Redesigning a minibinder against an acyl carrier protein

The binder covers a mostly helical surface of an acyl carrier protein from Actinomycetes, where exposed hydrophobic side chains lie among charged and polar ones. It is a 65-residue minibinder that meets this surface mainly with its strands. Every structure and binding effect described here is a computational prediction, not a measurement.

Target sequence: MGHETDDAVVAALVEIVSCVMGIPTDKVRTDASFQNSLNIDSIGMLEVVLGIESRLQVSIPDAEIRRFADGSIEDAATWIRNELRLQGSGSREAPRSDGRGR

Starting binder: PPRYRRRRHVPASALTGPPVEVRTVELDGITYVLARYRVRDRWVYAIYEADGDGEPDKAFVIERQ

The predicted pose of the binder on its target:
Amino acid sequence: MGHETDDAVVAALVEIVSCVMGIPTDKVRTDASFQNSLNIDSIGMLEVVLGIESRLQVSIPDAEIRRFADGSIEDAATWIRNELRLQGSGSREAPRSDGRGR
Amino acid sequence: PPRYRRRRHVPASALTGPPVEVRTVELDGITYVLARYRVRDRWVYAIYEADGDGEPDKAFVIERQ
């Protein structure tokens, strides 16, 4: 029953990864590392990142992209939730749908 | 209920104008260029190797939400 927003971010990530890998959502393990366990290659990882930025309206810095690749959906969700919280408080500029910069 | 795919692949030939935005990302020792194109009323994303032959490794549309 935990926090509803936590589940929504994970669900979005599962859908994105399912689309990138071409596998059913129930086959996407959320605790498995993108590169080491899910075997997502560099191009696939960049597809995931672009999907995340578009769907969740966040901007992922280059350094975080590299860290995401070594982690899991759960690790990425933790970062994303924190980034969304910071955007909501006005501490960090959010990207706009009209293409404002990162 | 059936859903439209969130992402559709496009051929590289559809990317005929300059990109609107670009950035570079280094991953696994390779530098990639992430390019965003405005094609009609859609955003199309392309991923290139920076040192490659100019063909995108992937190009796709992400539906606006």

Each trial makes one or more swaps in the binder and is compared with the incumbent, the best design so far.

Trial 1. Val25Tyr replaces a valine on the binder's second strand that rests against the target's Leu46 and Ile65. With this swap, the binder is predicted to grip the target worse. Tyrosine keeps both partners and reaches the target's Asp62, but binder Lys58 no longer lies against the target's Glu47. The ring may be too bulky here, and valine stays.

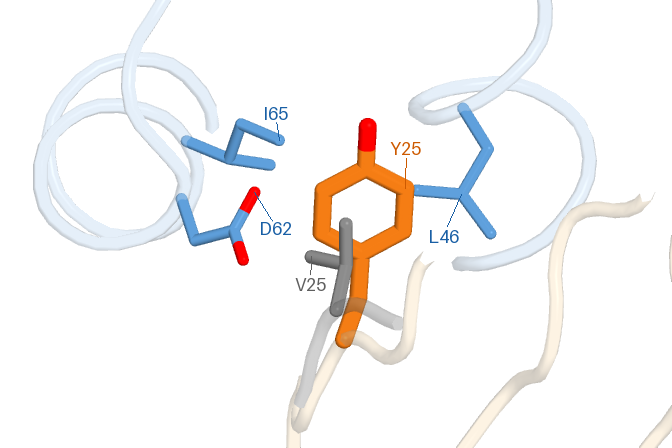
Val25Tyr beside the target's Leu46, Asp62 and Ile65, with the old side chain gray, the new one orange and target residues blue. Each close-up shows one of several predicted models, with close polar atoms joined by dashes; the text goes by what most predictions agree on, which may be fewer bonds.

Trial 2. Arg7Val removes a first-strand arginine that forms a salt bridge with the target's Glu47 and a hydrogen bond to its Cys19 backbone. Carrying valine, the binder is expected to attach about as firmly. Valine touches Cys19; elsewhere, binder Trp43 gains the target's Asp98 while binder Leu34 loses its Leu50. The salt bridge seems dispensable, but the incumbent stands.

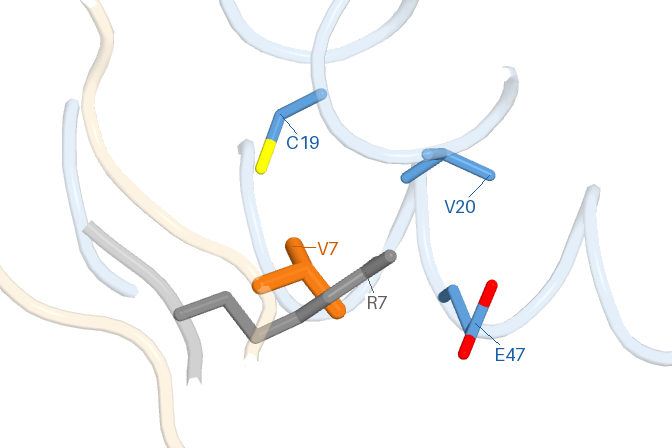
Arg7Val with the target's Cys19, Val20 and Glu47.

Trial 3. Arg6Lys + Arg7Thr + Arg23Glu alters three arginines. Loop residue 6 grazes the target's Cys19, residue 7 bonds to Cys19 and Glu47, and residue 23, on the second strand, pairs with the target's Glu53 and bonds to its Ile60 backbone. The model says the interface weakens greatly, and it finds no reliable placement for the binder. Glutamate facing Glu53 could be repulsive, though the swaps cannot be judged separately. All are dropped.

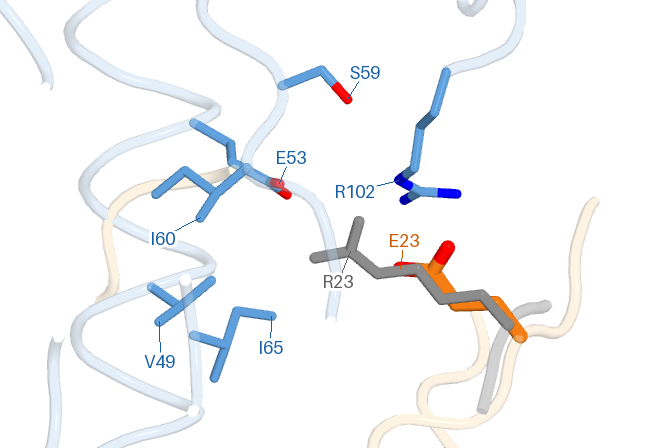
Arg23Glu, laid onto the incumbent's pose, with the target's Val49, Glu53, Ser59, Ile60, Ile65 and Arg102.

Trial 4. Leu34Tyr changes a third-strand leucine that sits on the target's Leu46 and Leu50. The forecast is that binding weakens. Tyrosine retains both leucines, but binder Ile47 loses the target's Leu50 and binder Lys58 loses contact with its Glu47. The larger side chain probably disturbs the neighboring packing, and leucine is kept.

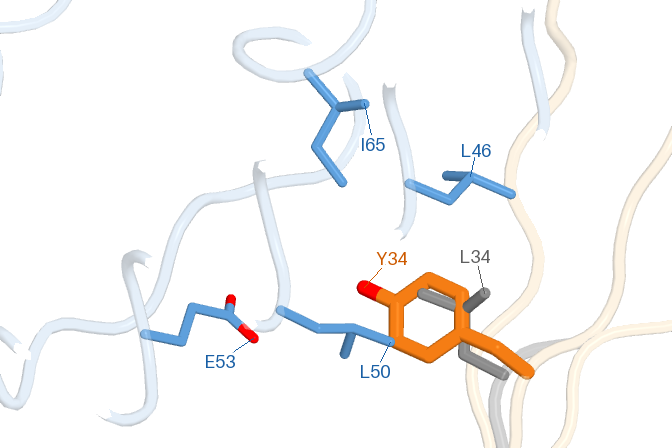
Leu34Tyr with the target's Leu46, Leu50, Glu53 and Ile65.

Trial 5. Ile62Leu exchanges isomers on the fifth strand, where isoleucine only brushes the target's Leu50, Gly51 and Ser54. Here predicted binding holds steady. Leucine brushes the same residues, so branching seems to matter little at such a loose contact. The incumbent is unchanged.

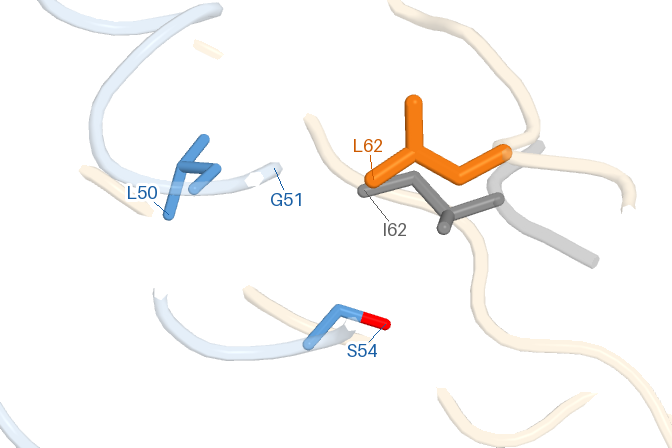
Ile62Leu with the target's Leu50, Gly51 and Ser54.

Trial 6. Arg7Phe returns to the arginine that bonds to the target's Cys19 and Glu47. For this variant, the interface is predicted to bind better. The ring settles against the target's Ile16, Cys19, Val20, Glu47 and Gly51, although binder Ile47 loses the target's Ile43. Covering this largely nonpolar patch is apparently worth more than the salt bridge, and valine was probably too small to do so. The variant becomes the incumbent.

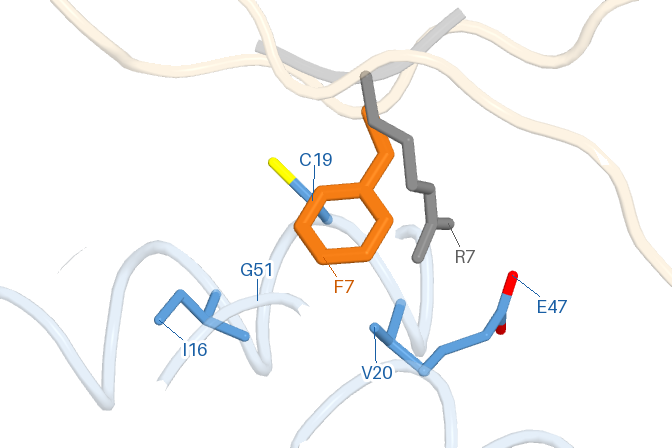
Arg7Phe with the target's Ile16, Cys19, Val20, Glu47 and Gly51.

Trial 7. Arg5Pro replaces a loop arginine that makes glancing contact with the target's Cys19. With proline, the modelled binder grips about the same. The new residue leans on the target's Arg55, plausibly trading one peripheral contact for another. The swap is not carried forward.

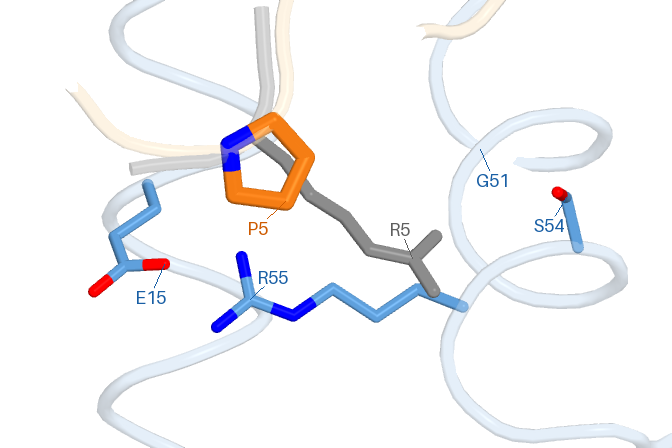
Arg5Pro with the target's Glu15, Gly51, Ser54 and Arg55.

Trial 8. Phe7Leu + Arg23Gln + Arg64Lys changes the ring on the target's Cys19 patch, the arginine paired with its Glu53, and a loop arginine with no lasting contact. Carrying these swaps, the binder is predicted to attach far less firmly, with no dependable bound arrangement. Losing the ring and the charge pair together is a likely cause, but their shares are unknown. The incumbent remains.

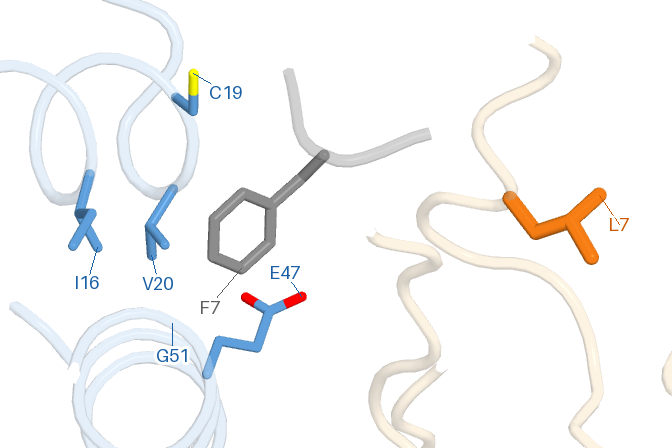
Phe7Leu, laid onto the incumbent's pose, with the target's Ile16, Cys19, Val20, Glu47 and Gly51.

Trial 9. Asp57Leu replaces a fifth-strand aspartate lying against the target's Ile43. The model says this strengthens the interface. Leucine touches the same residue, while binder Ile47 gives up the target's Glu47. The likely benefit is a better chemical match, since a carboxylate is costly to shield from water and leucine suits a hydrophobic neighbor. This design takes over as incumbent.

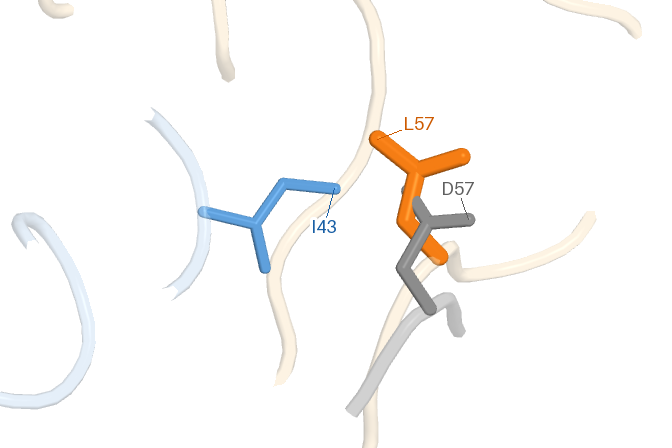
Asp57Leu with the target's Ile43.

Trial 10. Glu26Leu + Ile30Arg + Gln65Leu alters a second-strand glutamate whose backbone bonds to the target's Asp62, along with third-strand and loop residues that have no steady partner. The expectation is that binding strengthens. The backbone of Leu26 bonds to both Asp62 and the target's Arg66, while binder Arg30 and Leu65 still make no lasting contact. Removing a negative charge near Asp62 may help, but no single swap can be credited. All three enter the incumbent.

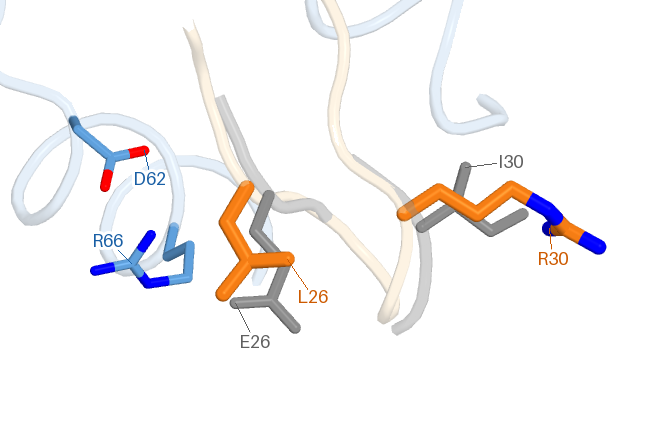
Glu26Leu and Ile30Arg with the target's Asp62 and Arg66.

Trial 11. Arg23Lys + Tyr32Asp + Ile62Leu changes the arginine bonded to the target's Glu53 and Ile60, a third-strand tyrosine resting on its Ser42 and Leu46, and the isoleucine skimming its Leu50. Here predicted binding falls sharply, and the binder cannot be placed with confidence. Ile62Leu alone was neutral in trial 5, so suspicion falls on the others. Aspartate is a poor cover for Leu46, and lysine may not reproduce arginine's bonds. None is kept.

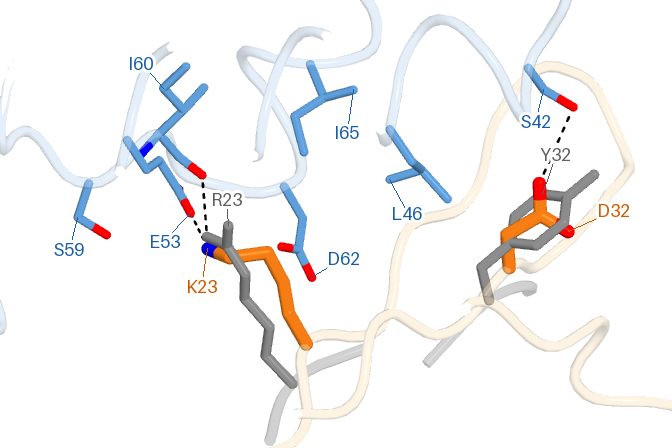
Arg23Lys and Tyr32Asp with the target's Ser42, Leu46, Glu53, Ser59, Ile60, Asp62 and Ile65.

Trial 12. Asp28Pro replaces a loop aspartate that hydrogen-bonds to the target's Gln35 and Ser42. For this variant, the computed interface binds worse. Proline makes neither bond and only grazes the target's Arg66. Binder Leu26, Leu27 and Lys58 also lose contacts with the target's Asp62, Met45 and Glu47, respectively. The aspartate probably anchors this loop, and it stays.

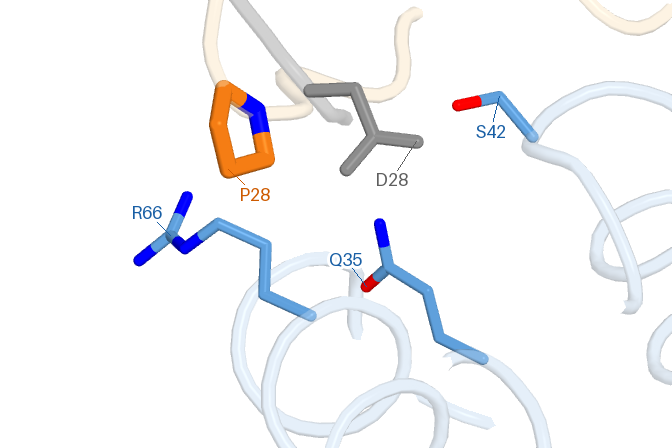
Asp28Pro with the target's Gln35, Ser42 and Arg66.

Trial 13. Ile47Leu changes a fourth-strand isoleucine nestled against the target's Leu46 and Leu50. With this swap, the binder is expected to grip worse. Leucine reaches only Leu46, and binder Leu26 loses its backbone bond to the target's Arg66. Shape seems to matter more in this central position than at position 62. Isoleucine is retained.

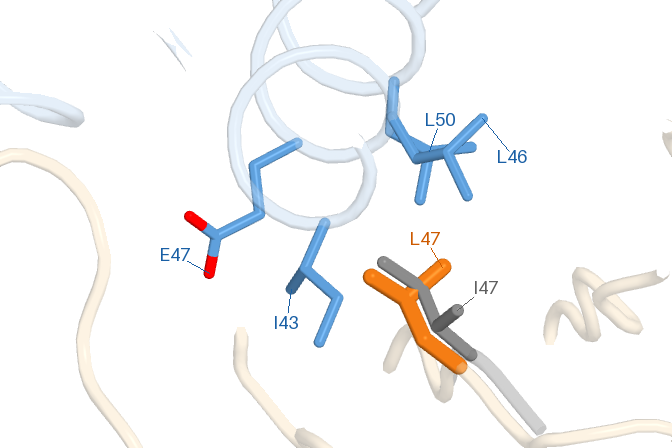
Ile47Leu with the target's Ile43, Leu46, Glu47 and Leu50.

Trial 14. Phe7His + Leu27Tyr + Ile47Trp replaces the ring on the target's Cys19 patch, a second-strand leucine touching its Ser42, Met45, Leu46 and Arg66, and the isoleucine on its Leu46 and Leu50. Carrying all three, the binder is predicted to attach much less firmly, and its position becomes uncertain. Histidine is more polar than phenylalanine, and the larger rings may crowd Leu46, but neither explanation is isolated. The incumbent holds.

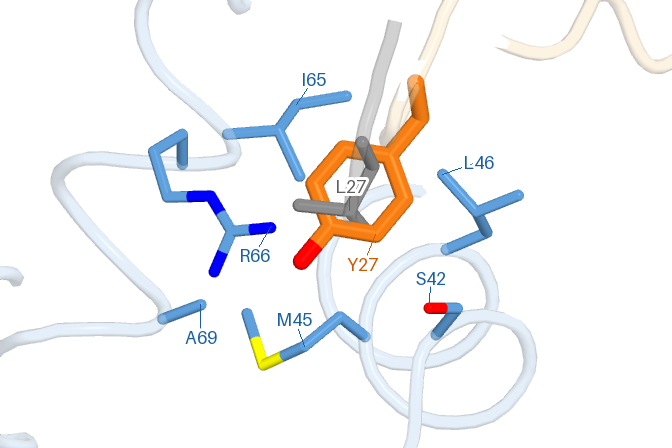
Leu27Tyr with the target's Ser42, Met45, Leu46, Ile65, Arg66 and Ala69.

Trial 15. Phe7Pro + Leu26Glu + Arg30Ile changes the same phenylalanine and reverts two residues, one bonded through its backbone to the target's Asp62 and Arg66, the other without a steady partner. The model says the interface weakens. Pro7 scarcely reaches the target's Glu47, Glu26 merely brushes Arg66, and Ile30 remains unengaged. Binder Tyr4 and Arg6 gain contacts around the target's Cys19, but binder Leu34 and Lys58 lose its Leu50 and Ile43. The missing ring and backbone bonds could both contribute, and the swaps are discarded.

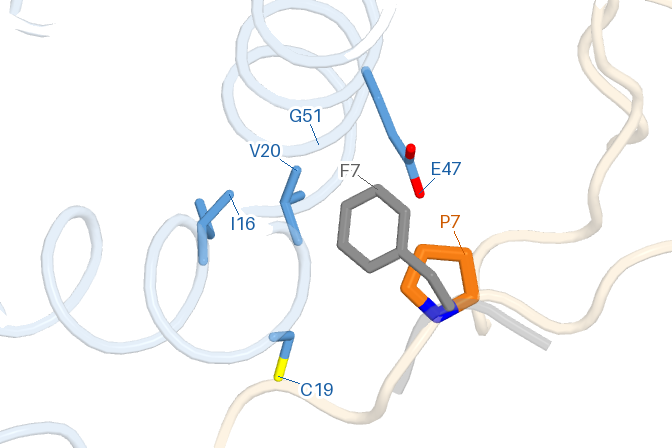
Phe7Pro with the target's Ile16, Cys19, Val20, Glu47 and Gly51.

Trial 16. Arg36Trp replaces a third-strand arginine that lies against the target's like-charged Arg96. The prediction is that binding weakens. Tryptophan touches the target's Leu50 instead. Binder Arg23 gains a salt bridge to the target's Asp62 and binder Asp28 packs against its Ser42, while binder Leu26 loses its bond to Asp62. These mixed changes do not clearly explain the result. Arginine stays.

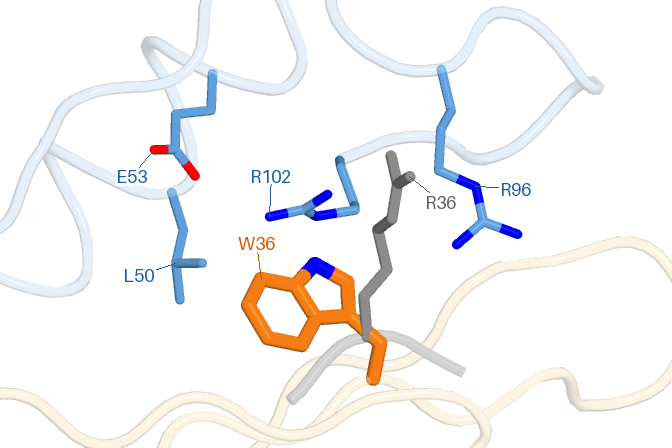
Arg36Trp with the target's Leu50, Glu53, Arg96 and Arg102.

The best design overall is the incumbent from trial 10, carrying Arg7Phe + Glu26Leu + Ile30Arg + Asp57Leu + Gln65Leu. It is predicted to bind far better than the starting design, and its interface is modelled with confidence.

Final binder: PPRYRRFRHVPASALTGPPVEVRTVLLDGRTYVLARYRVRDRWVYAIYEADGDGEPLKAFVIERL

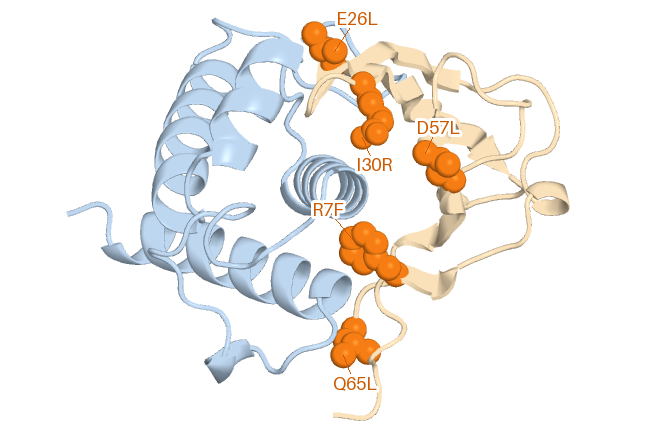
The whole final complex, with the target pale blue, the binder pale orange and side chains that differ from the start as orange spheres.

The predictions favor a closely fitted hydrophobic center. Binder Val25, Leu27, Tyr32, Leu34 and Ile47 surround the target's Leu46, and Leu34, Tyr45, Ile47 and Phe60 cover its Leu50. To either side, they favor phenylalanine at binder position 7 for the target's Ile16, Cys19 and Val20, and leucine rather than aspartate at 57 for its Ile43.

At the rim, they favor binder Asp28 bonding to the target's Gln35 and Ser42, and keeping the backbone of binder residue 26 against its Asp62 and Arg66. Binder Arg23, paired with the target's Glu53, also looks worth preserving, although it was never changed alone. The swaps to avoid, by these predictions, are tyrosine at 25 or 34, proline at 28, tryptophan at 36 and even the modest change to leucine at 47.